Designing a minibinder for a clostridial MerR family regulator

The target is a MerR family transcriptional regulator from Clostridia, possibly one domain of it. Its binding site is mostly helical, mixing aromatic and methionine side chains with charged ones.

Target sequence: MNLKIKEIADLTGVTVRTLHYYDEIGLLKPGVVTETGYRLYNEDNLELLQQILFFRELDFPLIEIKEIVTSPFFDKAKALQKHRELLLKKRERLNNLINLTEKTLKGESTMSFKEFDMTEIEESMKEYAEEVQERWGNTQAYAQSRKRTSSYNKEQWAQIDAEVKGIFRTFADLSSQGLSPGSEQAQAAVKSWQNCISNHFYTCGDEMLASLGMMYTEDERFRKNLDEFGDGTAQFMSKSIEIYCTGR

Starting binder, 65 residues: SKQKVQYLMQEVLAEVLDFNEEEFDEAMEEVKEEFLDLGVSEEEYEDIKETHRRIMREFHRRRRQ

The predicted pose of the binder on its target:
């Protein structure tokens, strides 16, 4: 079954403009684009669109929906089970709000506000989003880092910056003391740096760390920034990382 | 800020490190606007891109040994 864009729009209630936008941002790509430019949507496209619409009913942002449904670890059956669970919670909340409205219409003086509490639903949505992104994000460092860093406020960024600069200062101090890049102190500093990246940005294994160590001397912006802490800091840090990654 | 550019460079390297040349080119084009929004000039962006490419190529060279 291959539907033209107007046909899928009529079937699903989604506008043609929305379907164009979903294609543009890579959220829902048609199965085929003909030589004349017509978008054709197949059964797999319809199943994906239904998943997208479920996430939209649960108020997930489009960016988050895209990350979830494009993951190679996305499990449609588990997603449907979670959609059902969350929709049942939303139904219960709506029933409670309807009951409060009916009491108010009858003139019953009820100053109850617990029916507006979204806490349980919001916590469950957050847990689900985290579960899906954790499975996928642990294998894509960039996506993991983007999720983490988008949530940091200015105070959290200041703390991260201070930790990063403190580690750079440690490398500079060790270098100025004449310690070897292979020394116990230098190697412990490398481990601290690896943990810093893993705690704040993305899971940083030894191969990734070795490549970062190359960047610190290959890029003049990094080299100059590190060397502001002390002459030769970038080279010392890069060499310390190299020893760490090859000796493990 | 300069610090945010460095964080983005580290993030992007993590994405592209295991890519082939075609995947690399596509990924770098997608992140170009992010660098420009942080105040990186187009000339500086090209330098950043080439640094990432050299590191990616060295990563693949080391794996072949």
């Amino acid at each position: 079954m291959n539907l033209k864009i107007k046909e899928i729009a009529d079937l699903t209630g989604v506008t043609v403009r929305t379907l164009h936008y979903y294609d543009e941002i890579g959220l829902l790509k048609p199965g085929v684009v003909t030589e004349t430019g017509y978008r054709l949507y197949n059964e797999d496209n319809l199943e994906l669109l239904q998943q997208i619409l479920f996430f939209r009913e649960l108020d997930f942002p489009l960016i988050e929906i895209k990350e979830i449904v494009t993951s190679p670890f996305f499990d449609k059956a588990k997603a449907l089970q979670k959609h059902r669970e969350l929709l049942l919670k939303k139904r219960e909340r709506l029933n409670n709000l309807i009951n409060l409205t009916e009491k108010t219409l009858k003139g019953e003086s009820t100053m109850s506000f617990k029916e507006f509490d979204m806490t349980e639903i919001e916590e469950s949505m957050k847990e689900y989003a985290e579960e899906v992104q954790e499975r996928w994000g642990n294998t894509q460092a960039y996506a993991q880092s983007r999720k983490r860093t988008s949530s940091y406020n200015k105070e959290q960024w200041a703390q991260i910056d201070a930790e990063v600069k403190g580690i750079f200062r440690t490398f500079a101090d060790l270098s100025s003391q004449g310690l070897s890049p292979g020394s116990e102190q230098a190697q412990a500093a490398v481990k601290s740096w690896q943990n810093c990246i893993s705690n704040h940005f993305y899971t940083c294994g030894d191969e990734m760390l070795a490549s970062l160590g190359m960047m610190y001397t290959e890029d003049e912006r990094f080299r100059k920034n590190l060397d502001e802490f002390g002459d030769g800091t970038a080279q010392f840090m890069s060499k310390s990382i190299e020893i760490y990654c090859t000796g493990r | 800020s300069k610090q945010k550019v460095q964080y983005l460079m580290q993030e992007v390297l993590a994405e592209v490190l295991d890519f082939n040349e075609e995947e690399f080119d596509e990924a770098m084009e997608e992140v170009k606007e992010e660098f420009l929004d942080l105040g990186v000039s187009e000339e500086e962006y090209e330098d950043i891109k080439e640094t990432h490419r050299r590191i990616m190529r060295e990563f693949h060279r080391r794996r072949r040994q």

All structures and binding effects here are predicted by computation, and none is measured. Each design is compared with the parent sequence, the best so far. Substitutions are always in the binder, and the residues they touch belong to the target.

1. Binder Y7 rests against target W157, V164 and F201 and hydrogen-bonds to D161, while binder R62 grazes M214. Is Y7R with R62Y an improvement? Prediction: No, a large step backward. No reliable bound arrangement emerges. Losing the well-surrounded tyrosine ring is the likelier cause, though neither substitution is tested alone.

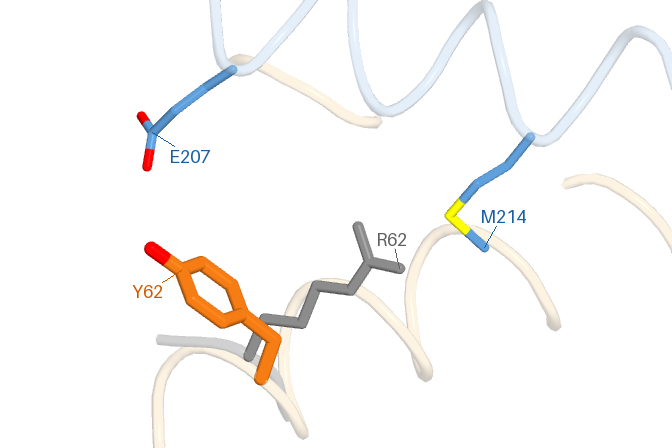
R62Y, overlaid on the earlier pose near target E207 and M214, with the old side chain gray, the new orange and target residues blue. In every panel, a dashed line is a polar contact in that particular model; the text goes by what most predictions agree on, which may be fewer bonds.

2. Binder Q6 touches target F222 and hydrogen-bonds to N225 and the R221 backbone; T51 meets target E218, and I55 meets target S211, M214 and M215. Would Q6L, T51V and I55V make binding worse or better? Prediction: Better. Leucine lies against R221, F222 and N225, V51 adds D219, and V55 keeps its partners. Nonpolar packing may outweigh the lost hydrogen bonds. All three substitutions carry forward.

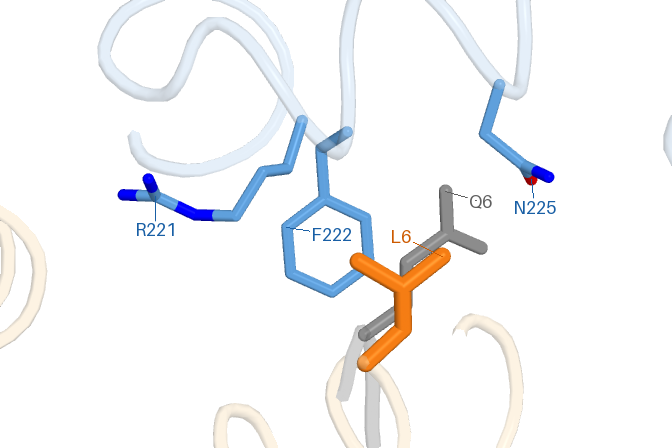
Q6L beside target R221, F222 and N225.

3. Binder L13 nestles among target M208, S211, L212 and M215; N20 brushes target R135, and binder E22 has no lasting partner. Does binding survive L13A, N20F and E22D intact? Prediction: No, it weakens greatly. Alanine keeps only M215, and the other two make no stable contact, suggesting that the emptied hydrophobic space is responsible.

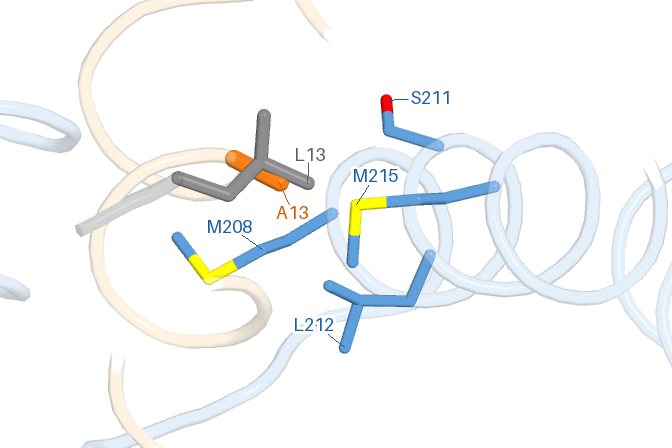
L13A among target M208, S211, L212 and M215.

4. Binder Q3 skims target D161, V164 and N225, while L6 covers target R221, F222 and N225. Do Q3M and L6A improve on the parent sequence? Prediction: No, they fall far behind. Methionine reaches K165, but alanine retains only F222, the binder shifts, and its E11 loses its polar links. Position 6 probably needs more bulk.

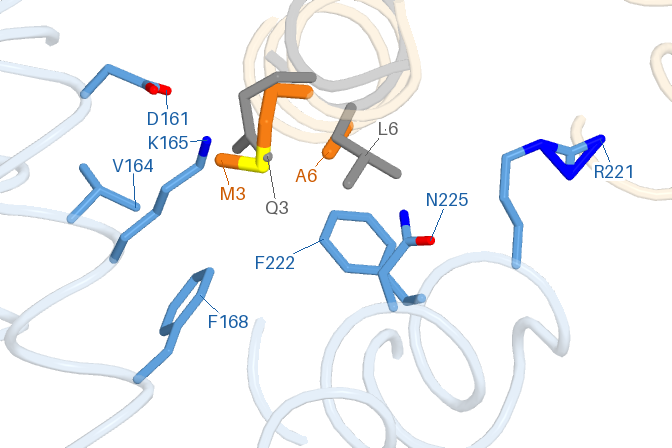
L6A and Q3M with target K165, R221, F222 and N225.

5. Binder V12 grazes target Y142, D47 pairs with target R221 near D219, and V55 contacts target S211, M214 and M215. Would V12F, D47Y and V55T hurt or help? Prediction: They hurt badly. Phenylalanine meets Y142 and tyrosine hydrogen-bonds to the E218 and E220 backbone, but the salt bridge disappears and threonine loses both methionines. Those losses plausibly outweigh the gains.

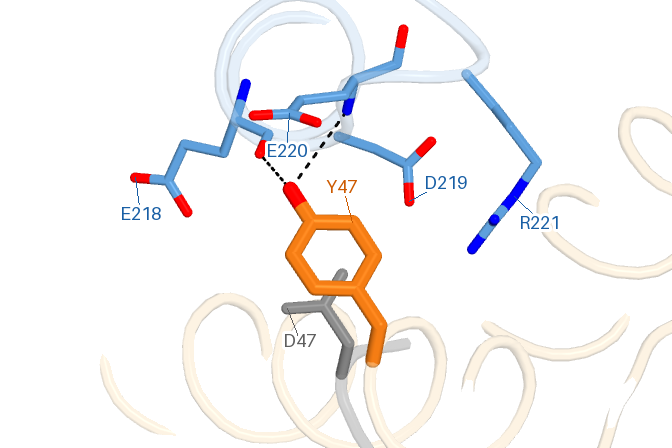
D47Y beside target E218, D219, E220 and R221.

6. Binder Y7 engages target W157, F201 and D161, and V12 lightly touches target Y142. Does binding withstand Y7G and V12A? Prediction: No, it weakens sharply. The binder cannot be placed with confidence. Glycine removes the ring and tends to destabilize helices, again pointing to a need for Y7.

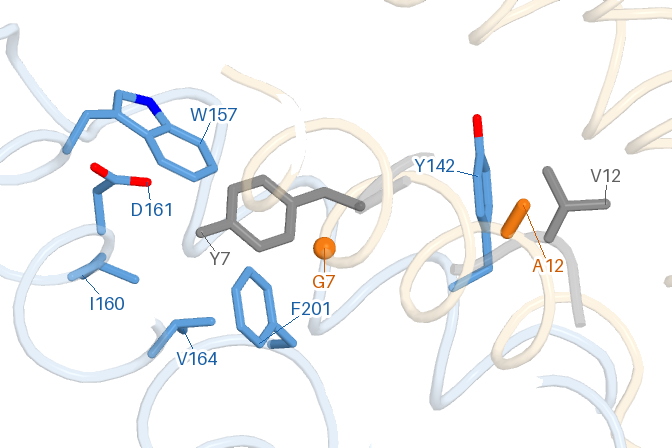
Y7G and V12A with target Y142, W157, D161 and F201.

7. Binder L6 contacts target R221, F222 and N225; D18 skims target E134, R135 and N138; V55 meets target S211, M214 and M215. Are L6Y, D18G and V55I an improvement? Prediction: No, roughly equal. Tyrosine keeps leucine's partners and hydrogen-bonds to the R221 backbone, isoleucine keeps valine's, and glycine stays peripheral. Binder E44 loses its salt bridge, perhaps offsetting any gain. The parent sequence stays.

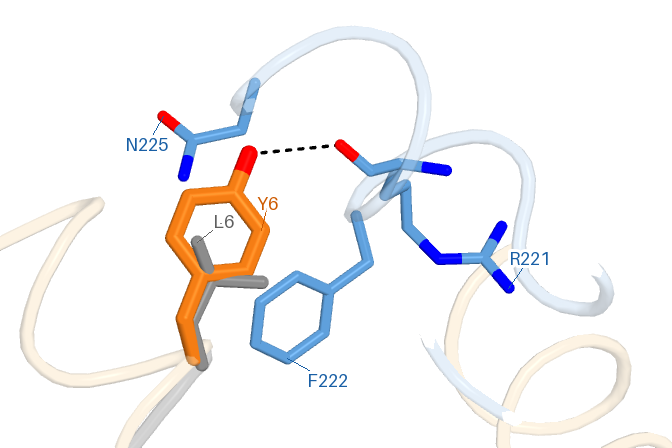
L6Y beside target R221, F222 and N225.

8. Binder Q3 only brushes target D161, V164 and N225, while R54 forms a salt bridge with target E218. Would Q3G and R54K make binding worse or better? Prediction: Worse. Lysine keeps the bridge and adds M214, while glycine holds no contact. The contacts offer little explanation, though glycine may fray the first helix.

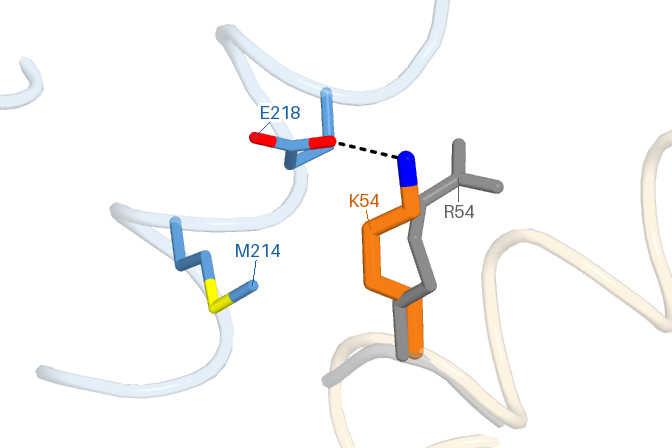
R54K beside target M214 and E218.

9. Binder E15 leans on target Y142, with binder Q3 still marginal and L6 against target R221, F222 and N225. Does binding survive Q3M, L6F and E15V intact? Prediction: No, it weakens. Methionine reaches K165 and valine keeps Y142. Phenylalanine turns toward F168, W193 and Y216, and binder Q10 loses its hydrogen bond to Y216, possibly through crowding.

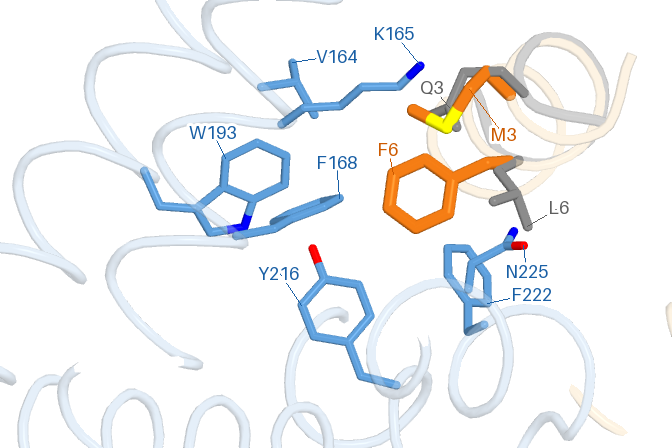
L6F and Q3M with target K165, F168, W193, Y216 and F222.

10. Binder Q3 scarcely reaches the target, and binder K4 has no regular partner. Do Q3M and K4R improve on the parent sequence? Prediction: Yes, an improvement. Methionine lies along K165 and arginine against W157, whose ring suits a flat, positive group. Together they appear to extend the first helix's grip, and both carry forward.

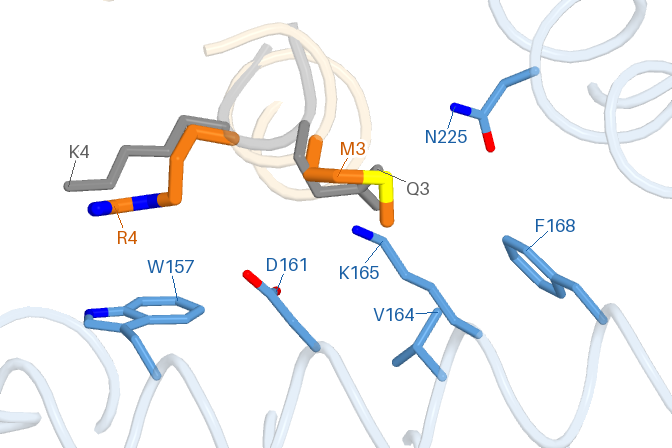
Q3M and K4R with target W157, D161, V164 and K165.

11. Binder L17 covers target M208 and S211, and V51 touches target D219. Would L17A and V51T hurt or help? Prediction: They hurt greatly. Threonine gains M215, E218 and a hydrogen bond to D219, but alanine hardly reaches leucine's partners. Lost hydrophobic packing is a likely cause, although threonine may share the blame.

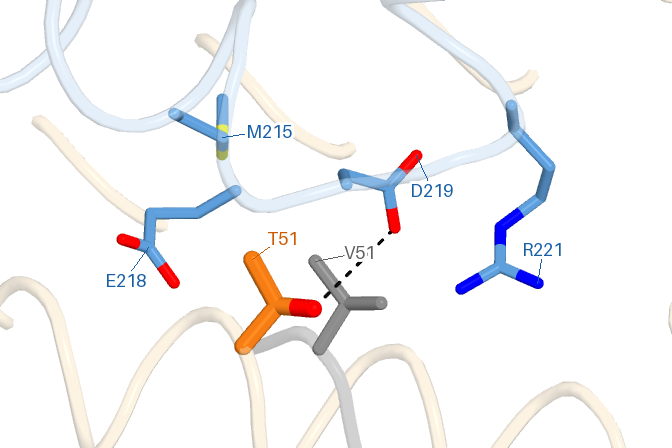
V51T beside target M215, E218, D219 and R221.

12. Binder V51 sits against target D219, and V55 against target S211, M214 and M215. Does binding withstand V51W and V55H? Prediction: No, it weakens severely. No dependable complex emerges, suggesting that the third helix lies too close to the target to accommodate both rings.

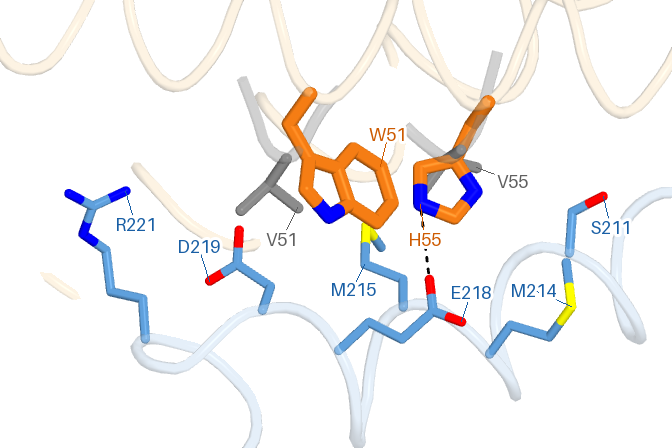
V51W and V55H with target S211, M214, M215 and D219.

13. In the binder's loop, D18 touches the like-charged target E134, and N20 grazes target K78. Are D18G and N20T an improvement? Prediction: No, about level. Neither new residue keeps a contact. Relief of repulsion may be offset by losses elsewhere, including binder E44's bridge to target R221. Neither substitution is kept.

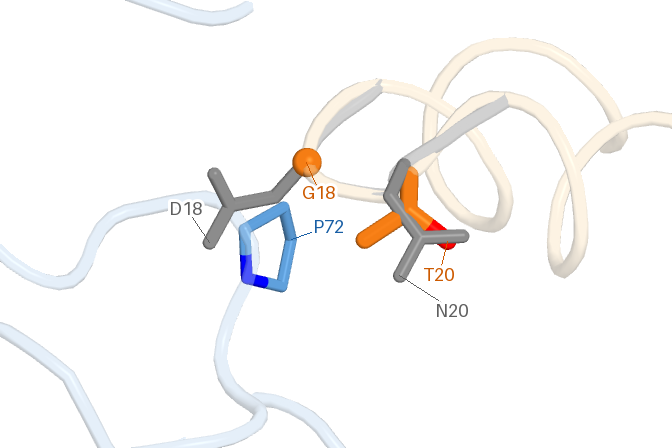
D18G and N20T near target P72, with the old binder overlaid on the new pose.

14. Binder R4 rests on target W157, and L6 on target R221, F222 and N225. Would R4K and L6F make binding worse or better? Prediction: Worse. Lysine lets go of W157, while phenylalanine again trades R221 and N225 for F168, W193 and Y216. Either change could account for the decline.

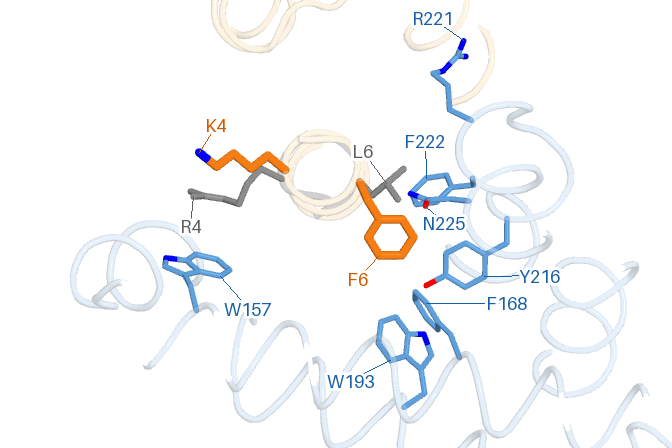
L6F and R4K with target W157, F168, W193, Y216 and F222.

15. Binder E15 touches target Y142, and F59 touches target E207. Does binding survive E15L and F59Y intact? Prediction: Yes, and it improves. Leucine spans F73 and Y142, while tyrosine only skims E134, E207 and S211. A nonpolar side chain probably suits those two rings, though its effect is not isolated. Both substitutions carry forward.

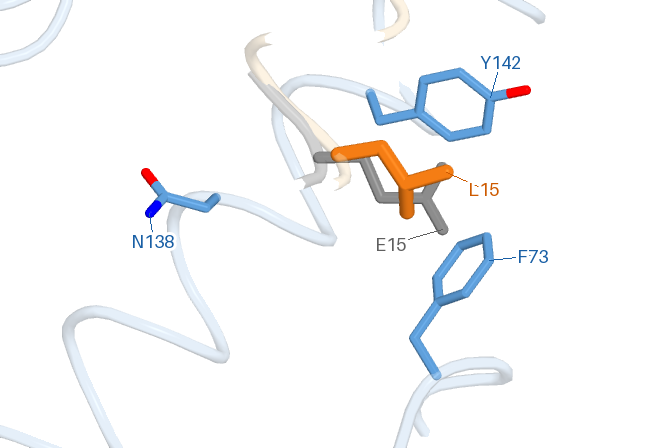
E15L beside target F73, N138 and Y142.

16. Binder M9 contacts target M215, D219 and F222, and I48 contacts target R221. Do M9Q and I48V improve on the parent sequence? Prediction: No, roughly equal. Glutamine keeps M215 and F222 and hydrogen-bonds to D219, while valine still reaches R221. Preserved packing may explain the tie, and the parent sequence stands.

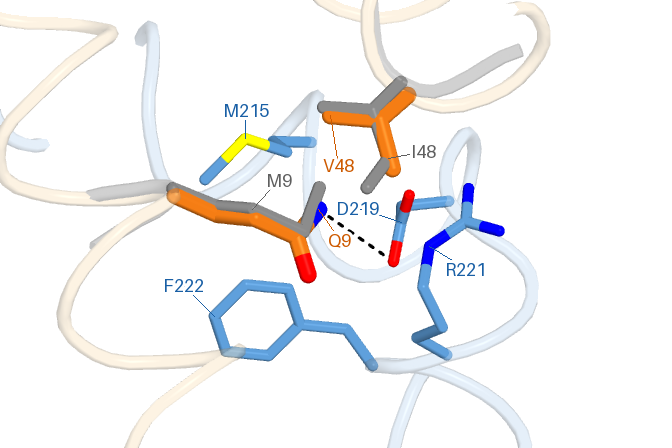
M9Q and I48V with target M215, D219, R221 and F222.

The best overall is design 15, carrying Q3M, K4R, Q6L, E15L, T51V, I55V and F59Y. It is predicted to bind far better than the start, with a confidently modelled interface.

Final sequence: SKMRVLYLMQEVLALVLDFNEEEFDEAMEEVKEEFLDLGVSEEEYEDIKEVHRRVMREYHRRRRQ

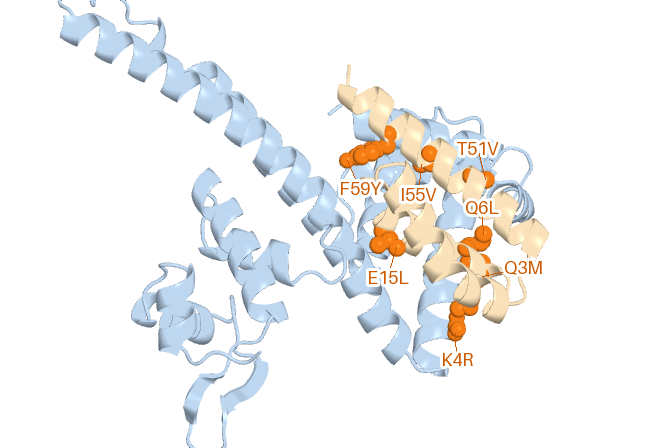
The final complex, with the target pale blue, the binder pale orange and side chains that differ from the start as orange spheres.

What, then, does this target want? The predictions favor a first helix with substantial hydrophobic side chains: Y7 against target W157 and F201, L13 and L17 around target M208, L6 by target F222, and L15 against target F73 and Y142. Binder M3 and R4 extend that face, while binder Q10 and E11 supply hydrogen bonds. On the third helix, they favor compact nonpolar residues at 51 and 55, flanked by charges that complement target E218 and R221.

Because substitutions come in groups, the cautions are inferences. The predictions argue against removing the ring at binder position 7, placing alanine at 6, 13 or 17, using phenylalanine at 6, or putting bulky or polar residues at 51 and 55. Binder positions 9, 18 and 48 appear more forgiving.